Supplementary Note: Sequential Replacements in an Antibody Fv Directed at the Co-chaperonin GroES

Target, bacterial co-chaperonin GroES: MSIKPLDDRVVVKYVEKDDGEEKTKGGIVLPDTAKKDEKPQQAEIVAVGRNIAPEGEEAEVAVGDTVVFDKYAGTKVEIDSEEYIILSMDDVLAVID

Starting antibody, heavy (H:) and light (L:) variable domains, each numbered sequentially along its own chain: VH: QVQLQESGPGLVKPSETLSLTCTVSGSDFSSYSWHWVRQPPGKGLEGLGVIASNGKAFYNSALMSRVTISKDNSKSQVSLKMSSLTAADTAVYYCAREGYYFGLDVWGQGTTVTVSS VL: DIQMTQSPSSLSASLGDRVTISCSASQGIFKYLNWYQQKPDGTVKLLIYYASRLYSGVPSRFSGSGSGTDYTLTISSLQPEDIATYYCQQDHGSLATFGGGTKLEIK

Predicted starting complex, target first:
């Protein structure tokens, strides 16, 4: 069973992170472009929509990437007791390699 | 120095609506998320809800039909309304700032609300 | 809403003791867990965020750990000013939910 996000959306799922991260916002490394009022959380992309990149450009994200997003952004969906969040690309603050 | 001050009536009758205001000074108000938390006598802390910096509000599911949280950025105020009060709503009510890092990093001193006829 | 279960509900310990307080969530919360201290006068302050990060100005004798559903606050050497009630709070969901509290007293 998979969720297919439409347009510029991604589906993410929360992941547990290692304790070795040294970061300013709850153990998360934020890029300089992050907005000050955003409350970052981390999740892994499990699906991407067709329009996540502008035409003629490569996508900045892919399935399997860990991304940082605003805690209050997106739409929470629970399917078969699994928690997912549907985000637009505007809600994605950073990719963590 | 950031200060949060709750204000409102100390005594309210059952079935009435509680209105509380939290006035914030010394902080950039519009960029933070603001929580209401209450504590019944002798009991623990109970989150009532939050209004995020973007204006979205989220509520305790047991109370969501009776609770409304709003804010006024021009006055640096966050407000709580709770309808259909009962004696079980007697508590100390706190407002709190959700900090730039996770966590409620600044709290008001609390205001006591007693629901009694 | 996510249920938080805290134990013990009260605790009595001697100065210098190592104190451990446990917090369990009804679902995984991915280390989005905070700890607070409430003094007897009602004053509340943040101690630990993101399970293990020490908030600014908090003494290093406080530490936190845990993952998944199970989290722990530790005071390595109990001091007189640590008399308080301690609360965990999950920060995973949009609504903050708190544990029932642990009242700490010194023998």
């Amino acid at each position: 069973m998979s969720i297919k996000p439409l347009d510029d959306r991604v589906v993410v799922k929360y992941v547990e992170k290692d304790d070795g991260e040294e970061k300013t916002k709850g153990g998360i490394v934020l890029p300089d472009t992050a907005k000050k009022d955003e409350k970052p959380q981390q999740a892994e992309i499990v699906a991407v929509g067709r329009n996540i990149a502008p035409e003629g450009e490569e996508a900045e994200v892919a399935v399997g990437d860990t991304v940082v997003f605003d805690k209050y952004a997106g739409t929470k969906v629970e399917i078969d007791s699994e928690e997912y969040i549907i985000l637009s690309m505007d809600d994605v603050l950073a990719v963590i390699d | 120095q950031v200060q949060l001050q709750e204000s409102g009536p100390g005594l309210v009758k059952p079935s009435e609506t509680l209105s509380l205001t939290c006035t914030v000074s010394g902080s950039d108000f519009s960029s933070y998320s603001w929580h209401w938390v209450r504590q019944p006598p002798g009991k623990g802390l109970e989150g009532l809800g939050v209004i995020a910096s973007n204006g979205k509000a989220f509520y305790n599911s047991a109370l969501m039909s009776r609770v409304t949280i709003s804010k006024d950025n021009s006055k640096s105020q966050v407000s709580l309304k709770m309808s259909s009060l009962t004696a079980a709503d007697t508590a100390v009510y706190y407002c709190a700032r959700e900090g730039y890092y996770f966590g409620l990093d600044v709290w008001g001193q609390g205001t006591t609300v007693t629901v009694s006829s | 809403d996510i249920q938080m279960t805290q134990s013990p509900s009260s605790l009595s310990a001697s100065l210098g003791d190592r104190v451990t307080i446990s917090c369990s969530a009804s679902q995984g919360i991915f280390k989005y867990l905070n700890w607070y201290q409430q003094k007897p006068d009602g004053t509340v302050k943040l101690l630990i965020y993101y399970a293990s990060r020490l908030y600014s100005g908090v003494p290093s004798r406080f530490s936190g750990s845990g993952s998944g559903t199970d989290y722990t606050l530790t005071i390595s050497s109990l001091q007189p000013e640590d008399i308080a009630t301690y609360y965990c709070q999950q920060d995973h969901g949009s609504l903050a939910t708190f544990g029932g509290g642990t009242k700490l007293e010194i023998k």

Every structure and every effect described here is computed, by modelling the complex and judging its interface, and none is measured.

Round 1. The replacements are H:S33T + H:K56F + H:F58Q, in CDR-H1 and CDR-H2. The combined variant looks like a much worse binder than the baseline, as predicted, and is set aside. In the baseline, H:F58 packs against target Y72, while H:S33 and H:K56 make only marginal contact, near K39, Y72 and G74. None of the three new side chains is placed reliably. Losing the aromatic ring of H:F58 opposite Y72 may contribute, but the replacements are not separated.

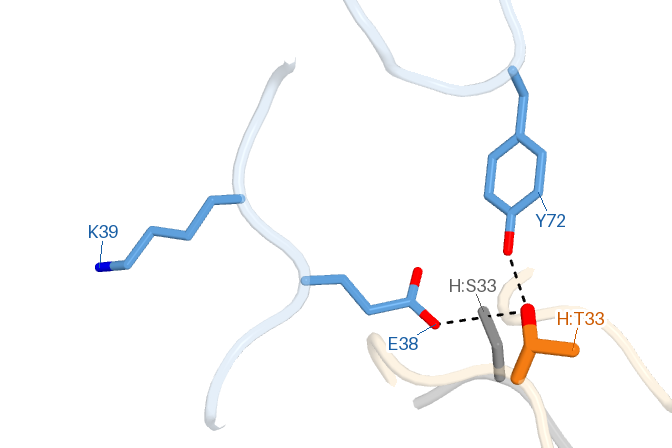
Close-up of H:S33T, with the old side chain in gray, the new one in orange and target residues E38, K39 and Y72 in blue. Here and below, any dashes link polar atoms that lie close in one sampled model; only those that persist from model to model count as bonds in the text.

Round 2. The replacement is L:Y32K, in CDR-L1. Predicted binding to the target after L:Y32K is reduced, tentatively, and the baseline stands. L:Y32 packs on target Q41, and its side chain hydrogen-bonds to the backbone of Q42. The lysine has no dependable modelled position. A plausible reason is that lysine has no aromatic ring with which to cover Q41.

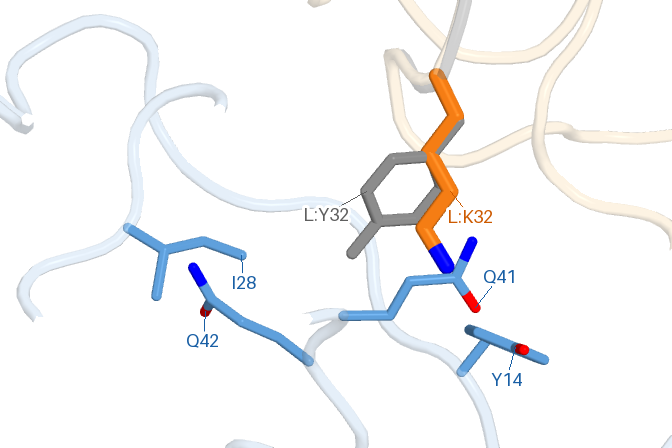
Close-up of L:Y32K, with the variant laid onto the earlier design's pose and target residues Y14, I28, Q41 and Q42 drawn.

Round 3. The replacement is H:Y100E, in CDR-H3. If H:Y100E is made, predicted binding stays about where it is, and the baseline is kept. H:Y100 packs on target K25 and K36; E100 keeps only K36. Elsewhere, the H:S53 side chain gains a hydrogen bond to the backbone of D37 and the H:E98 backbone gains one to K39, while H:F102 loses its packing on G26 and K39, and L:K31 its packing on E16. The acid's charge suits a lysine-rich surface, which may offset the lost aromatic contact.

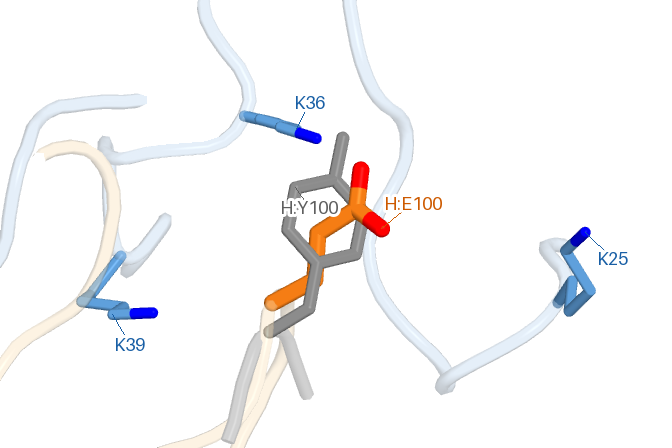
Close-up of H:Y100E, with target residues K25, K36 and K39 drawn.

Round 4. The replacement is H:Y101S, also in CDR-H3. The H:Y101S variant looks like a worse binder than the baseline in the prediction, and is not carried forward. H:Y101 packs on target T24 and K25, whereas S101 has no reliable placement. Serine is small and uncharged, so it probably replaces neither the tyrosine's surface nor its hold on this edge of the target.

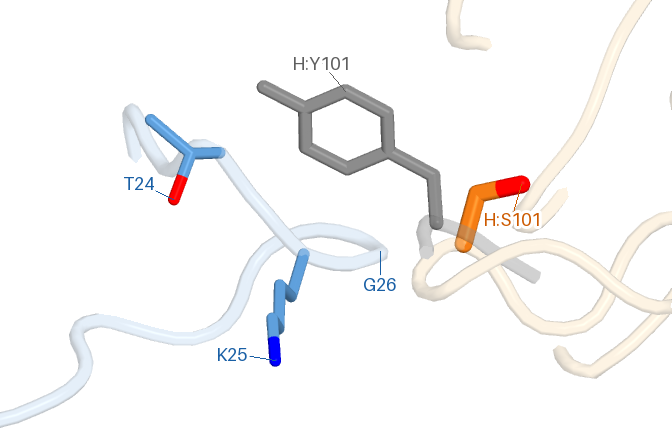
Close-up of H:Y101S, with the variant laid onto the earlier design's pose and target residues T24, K25 and G26 drawn.

Round 5. The replacement is H:Y101D, at the same position. Predicted binding to the target after H:Y101D is improved, tentatively, and the aspartate enters the baseline. The packing on target T24 and K25 disappears, and D101 lies only loosely near G26, G27, I28, K39 and P40. Around it, H:S53 gains a side-chain hydrogen bond to the backbone of D37, H:E98 a salt bridge with K39, and H:Y100 packing on P40. H:Y100 gives up K25, and H:F102 gives up G26 and K39. A negative charge near target lysines is the likely advantage, and one that serine could not supply.

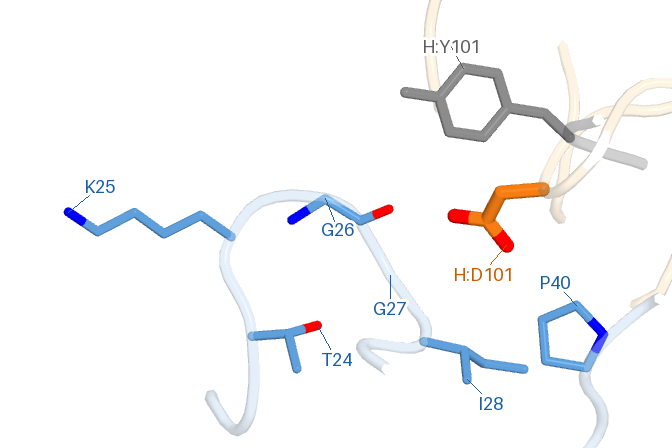
Close-up of H:Y101D, with target residues T24, K25, G26, G27, I28 and P40 drawn.

Round 6. The replacements are L:Y32F + L:D91R + L:S94G, in CDR-L1 and CDR-L3. If all three are made, predicted binding goes down sharply, and the baseline is unchanged. L:Y32 packs on target Y14 and Q41 and bonds through its side chain to the backbone of Q42. L:D91 forms salt bridges with K39 and K71, plus backbone hydrogen bonds to Q41 and K71. L:S94 packs on Y72 and hydrogen-bonds to K76. None of the new residues is modelled with confidence. Arginine at 91 would set positive charge against positive charge, a probable but unisolated part of the loss.

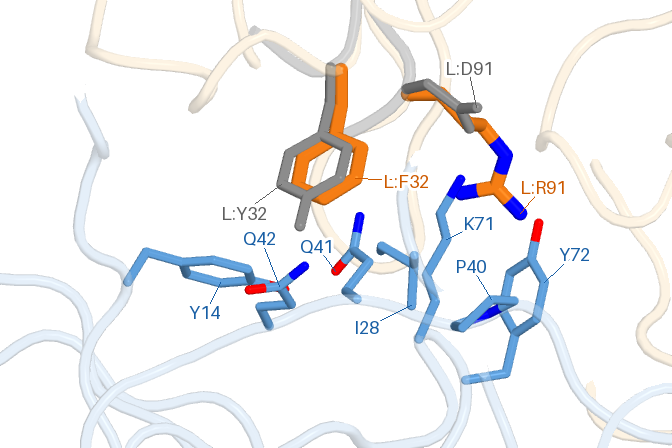
Close-up of L:Y32F and L:D91R, with the variant laid onto the earlier design's pose and target residues Y14, I28, P40, Q41, Q42, K71 and Y72 drawn.

Round 7. The replacement is L:G93Y, in CDR-L3. The L:G93Y variant looks like a worse binder than the baseline, on prediction, and is dropped. L:G93 offers a backbone hydrogen bond to target K71. Y93 instead packs on E83 and hydrogen-bonds to it. L:Y50 gains packing on K17, but the L:K31 side chain loses its hydrogen bond to that residue's backbone. The lost backbone bond to K71 may cost more than the new tyrosine contact returns.

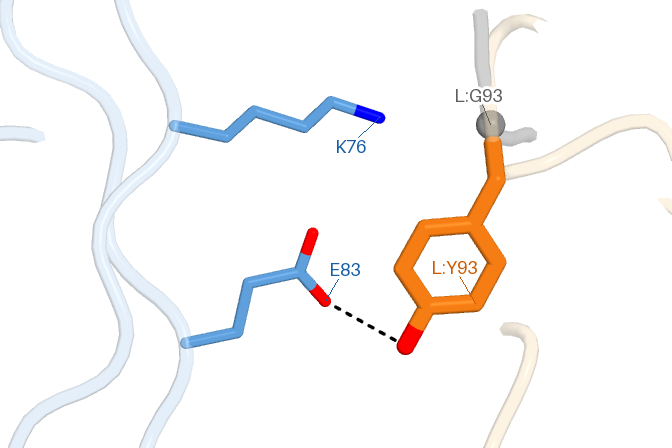
Close-up of L:G93Y, with target residues K76 and E83 drawn.

Round 8. The replacement is L:S94E, in CDR-L3. Predicted binding to the target after L:S94E is essentially unchanged, tentatively, and serine stays in the baseline. L:S94 packs on target Y72 and hydrogen-bonds to K76; E94 packs on both and forms a salt bridge with K76. L:R53 also comes close to K17, a pairing of like charges. Because serine already reaches K76 here, the glutamate may add little.

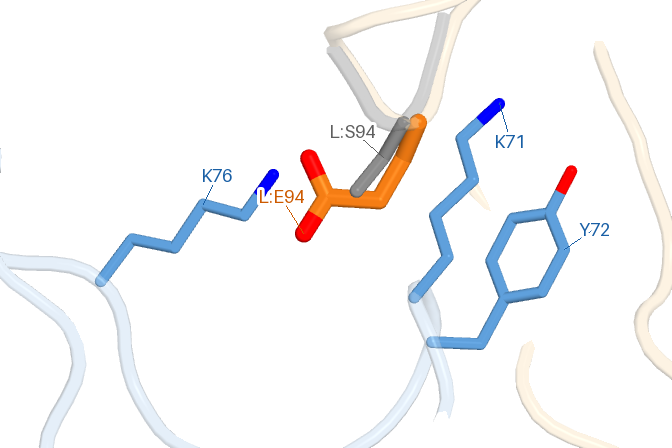
Close-up of L:S94E, with target residues K71, Y72 and K76 drawn.

Round 9. The replacements are H:K56R + L:H92L + L:G93Y, in CDR-H2 and CDR-L3. If they are made together, predicted binding goes up, and all three join the baseline. H:K56 only grazes target Y72 and G74, whereas the R56 side chain hydrogen-bonds to the backbone of both. L:H92 packs on Y14 and bonds to E83; L92 keeps Y14 and makes a backbone hydrogen bond to Q41. Y93 packs on K76 and E83, hydrogen-bonds to E83 and retains the backbone bond to K71, although L:D91 loses its own. That retained bond may be why Y93 is tolerated here and not alone, but no single replacement can be credited.

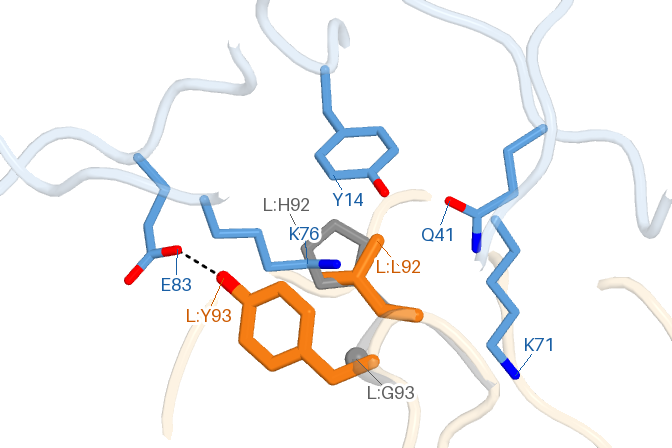
Close-up of L:H92L and L:G93Y, with target residues Y14, Q41, K71, K76 and E83 drawn.

Round 10. The replacements are H:V50I + H:Y100R + L:K31R, in CDR-H2, CDR-H3 and CDR-L1. The combined variant looks like a worse binder than the baseline, according to the prediction, and goes no further. I50 packs on target Y72 just as H:V50 does. H:Y100 packs on K36, E38 and P40, but R100 keeps only K36. L:K31 exchanges a side-chain hydrogen bond to the backbone of K17 for an arginine salt bridge with D19. Positive charge at H:100, beside target lysines, is a likely but unproven liability.

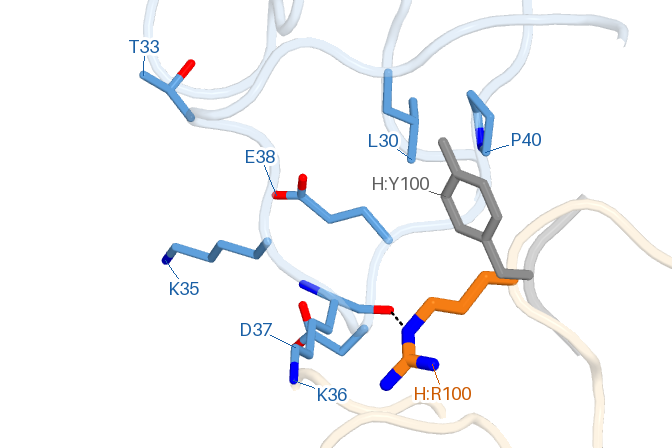
Close-up of H:Y100R, with target residues L30, T33, K35, K36, D37, E38 and P40 drawn.

Round 11. The replacements are H:Y100E + H:F102L + L:D91S, in CDR-H3 and CDR-L3. Predicted binding to the target after this combination is reduced, tentatively, and the baseline holds. E100 loses the tyrosine's packing on target K36, E38 and P40, leaving marginal contact. H:F102 exchanges a backbone hydrogen bond to K39 for leucine packing on K39 and Q41. S91 keeps backbone bonding to Q41 and adds K71, but the salt bridges of L:D91 with K39 and K71 vanish, as do the salt bridge and packing of H:E98 on K39. The loss of charge pairing with these lysines probably matters, though the shares are unknown.

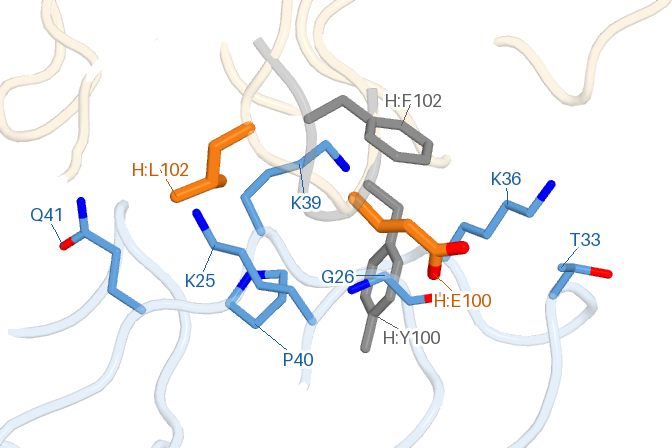
Close-up of H:Y100E and H:F102L, with target residues K25, G26, T33, K36, K39, P40 and Q41 drawn.

Round 12. The replacement is L:S94L, in CDR-L3. If L:S94L is made, predicted binding goes down, and serine remains. L:S94 packs on target Y72; L94 packs on K71, Y72 and K76. L:D91 gains a backbone hydrogen bond to K71, while L:Y93 loses its packing on K76. More contact does not help here, perhaps because leucine offers the lysines no charge or polar partner.

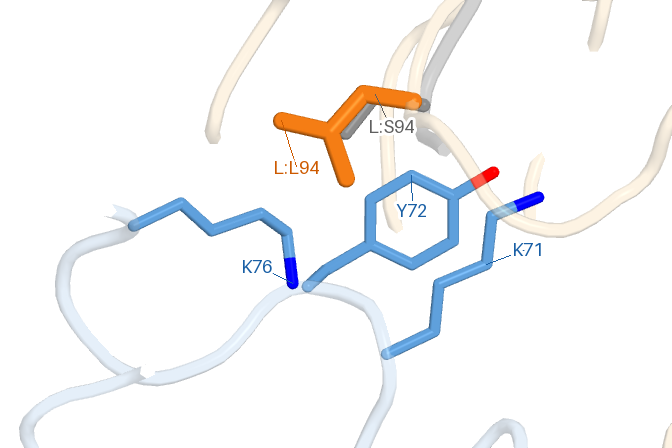
Close-up of L:S94L, with target residues K71, Y72 and K76 drawn.

Round 13. The replacement is H:Y32I, in CDR-H1. The H:Y32I variant looks like a worse binder than the baseline, as modelled, and is rejected. H:Y32 has only a marginal contact with target K36, and I32 has no lasting one. H:D28 gains a salt bridge with K36, while the L:K31 side chain loses its hydrogen bond to the backbone of K17. These modest changes do not clearly explain the result.

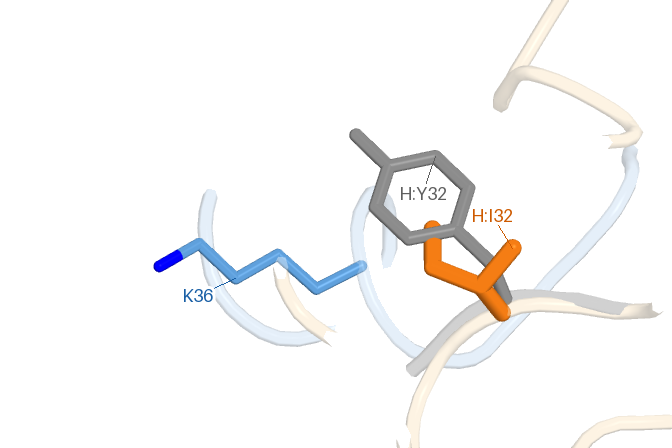
Close-up of H:Y32I, with target residue K36 drawn.

Round 14. The replacement is L:S94E, now made in the updated baseline. Predicted binding to the target after L:S94E is improved, tentatively, and the glutamate is carried forward. L:S94 packs on target Y72 without reaching K76; E94 keeps that packing and adds a salt bridge with K76. H:S31 gains a hydrogen bond to D37, H:Y100 packing on K35, and H:D101 a salt bridge with K17. L:K31 loses its bond to the backbone of K17, and L:Y32 its packing on Y14. The charge pairing with K76 is probably worth more here because serine no longer engages that lysine.

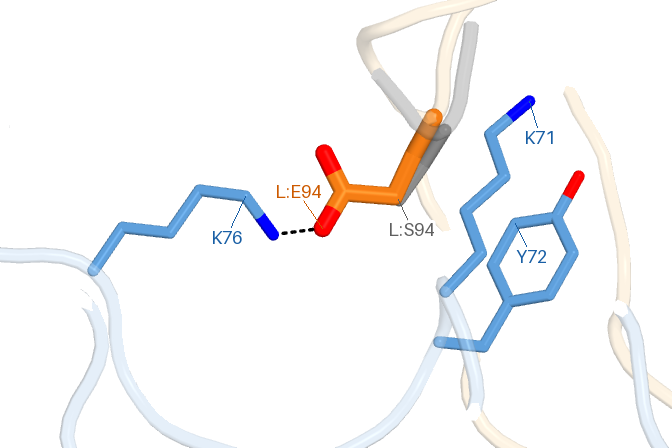
Close-up of L:S94E in the updated baseline, with target residues K71, Y72 and K76 drawn.

Round 15. The replacement is L:L92Y, in CDR-L3. If L:L92Y is made, predicted binding goes down by a large margin, and leucine stays. Y92 retains both the packing on target Y14 and the backbone hydrogen bond to Q41. The losses lie elsewhere: the H:D101 salt bridge with K17 and the L:Y50 side-chain bond to the backbone of K17, though the like-charge approach of L:R53 to K17 is also relieved. The contacts at 92 itself do not explain the drop; the tyrosine's greater bulk may disturb its surroundings.

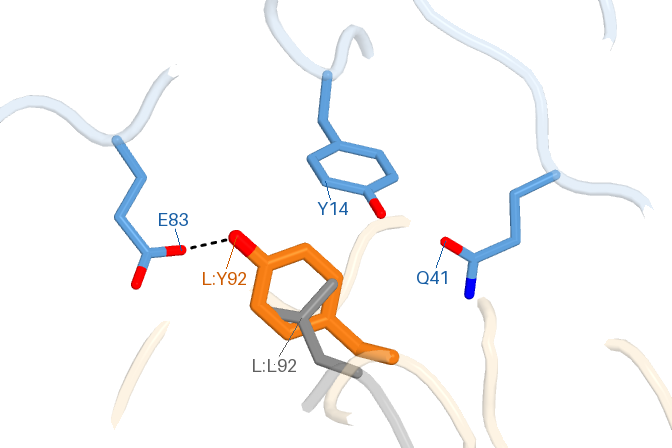
Close-up of L:L92Y, with target residues Y14, Q41 and E83 drawn.

Round 16. The replacement is L:Y32F, in CDR-L1. The L:Y32F variant looks like a far worse binder than the baseline, by prediction, and is discarded. L:Y32 packs on target K17 and Q41, and its side chain hydrogen-bonds to the backbone of Q42. F32 packs on Y14, K25 and Q41 without that bond. H:G99 gains a backbone hydrogen bond to K39, but H:D101 loses its salt bridge with K17, L:K31 its packing on E16, and L:Y50 its bond to the backbone of K17. Since phenylalanine keeps the ring and lacks only the hydroxyl, that group is the likely key.

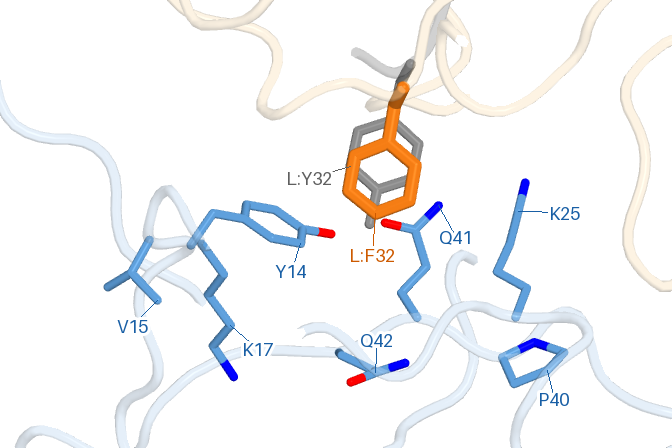
Close-up of L:Y32F, with target residues Y14, V15, K17, K25, P40, Q41 and Q42 drawn.

Round 17. The replacements are H:Y100M + L:F30Q + L:Y50T, in CDR-H3, CDR-L1 and CDR-L2. Predicted binding to the target after this combination is greatly reduced, tentatively, and the baseline is retained. H:Y100 packs on target K35 and P40; M100 has only a backbone hydrogen bond to K39. L:F30 packs on Y14, V15 and E16; Q30 keeps Y14 and V15 and bonds to the backbone of V15. L:Y50 packs on K17 and bonds to its backbone, whereas T50 packs on T24. The binder also shifts on the target, and the H:D101 salt bridge with K17 is lost. Removing two aromatic side chains and a third from the light-chain edge may loosen the fit, but the replacements cannot be separated.

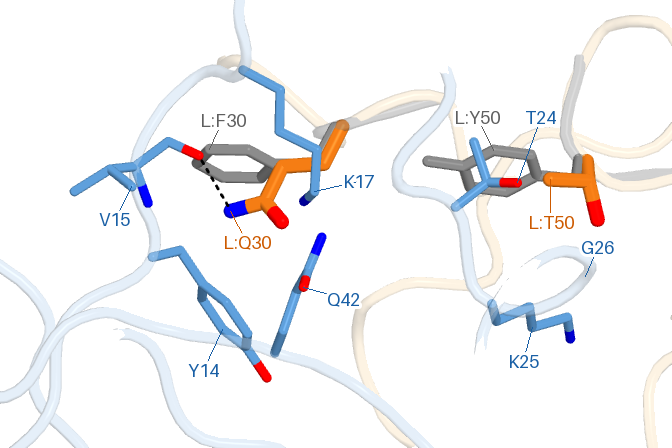
Close-up of L:F30Q and L:Y50T, with the old binder laid onto the new pose and target residues Y14, V15, K17, T24, K25, G26 and Q42 drawn.

The best design overall is the baseline reached in round 14, which carries H:K56R, H:Y101D, L:H92L, L:G93Y and L:S94E and is predicted to bind far better than the starting antibody: VH: QVQLQESGPGLVKPSETLSLTCTVSGSDFSSYSWHWVRQPPGKGLEGLGVIASNGRAFYNSALMSRVTISKDNSKSQVSLKMSSLTAADTAVYYCAREGYDFGLDVWGQGTTVTVSS VL: DIQMTQSPSSLSASLGDRVTISCSASQGIFKYLNWYQQKPDGTVKLLIYYASRLYSGVPSRFSGSGSGTDYTLTISSLQPEDIATYYCQQDLYELATFGGGTKLEIK

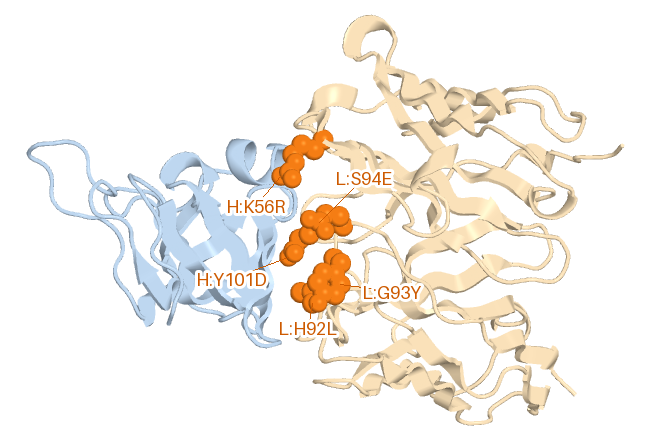
The whole final complex, with the target in pale blue, the binder in pale orange and the side chains that differ from the start as orange spheres.

What this target wants, as the predictions favor it, is acidic side chains set against its lysines, with aromatic and polar groups holding the strands between. H:101 favors aspartate over tyrosine or serine. L:94 favors glutamate once the neighboring replacements are present; before them it is neutral, and leucine does worse than serine. L:D91 and H:E98 pair with K39 and K71, and L:D91 is best left acidic, although both changes there came in combinations.

L:32 calls for tyrosine, since lysine and phenylalanine each fall short alone, which points to a need for both ring and hydroxyl. Tyrosine also appears to serve at H:100, where glutamate alone is neutral and arginine or methionine appears only in losing combinations. H:F58, L:F30 and L:Y50 seem worth keeping, with the same reservation. At L:92, leucine is preferred to tyrosine; at L:93, tyrosine is favored only alongside H:K56R and L:H92L.

The predictions advise against added positive charge facing the lysines, greasy side chains where a lysine could be paired, and judging a replacement by its contact area alone or by its effect in a different background.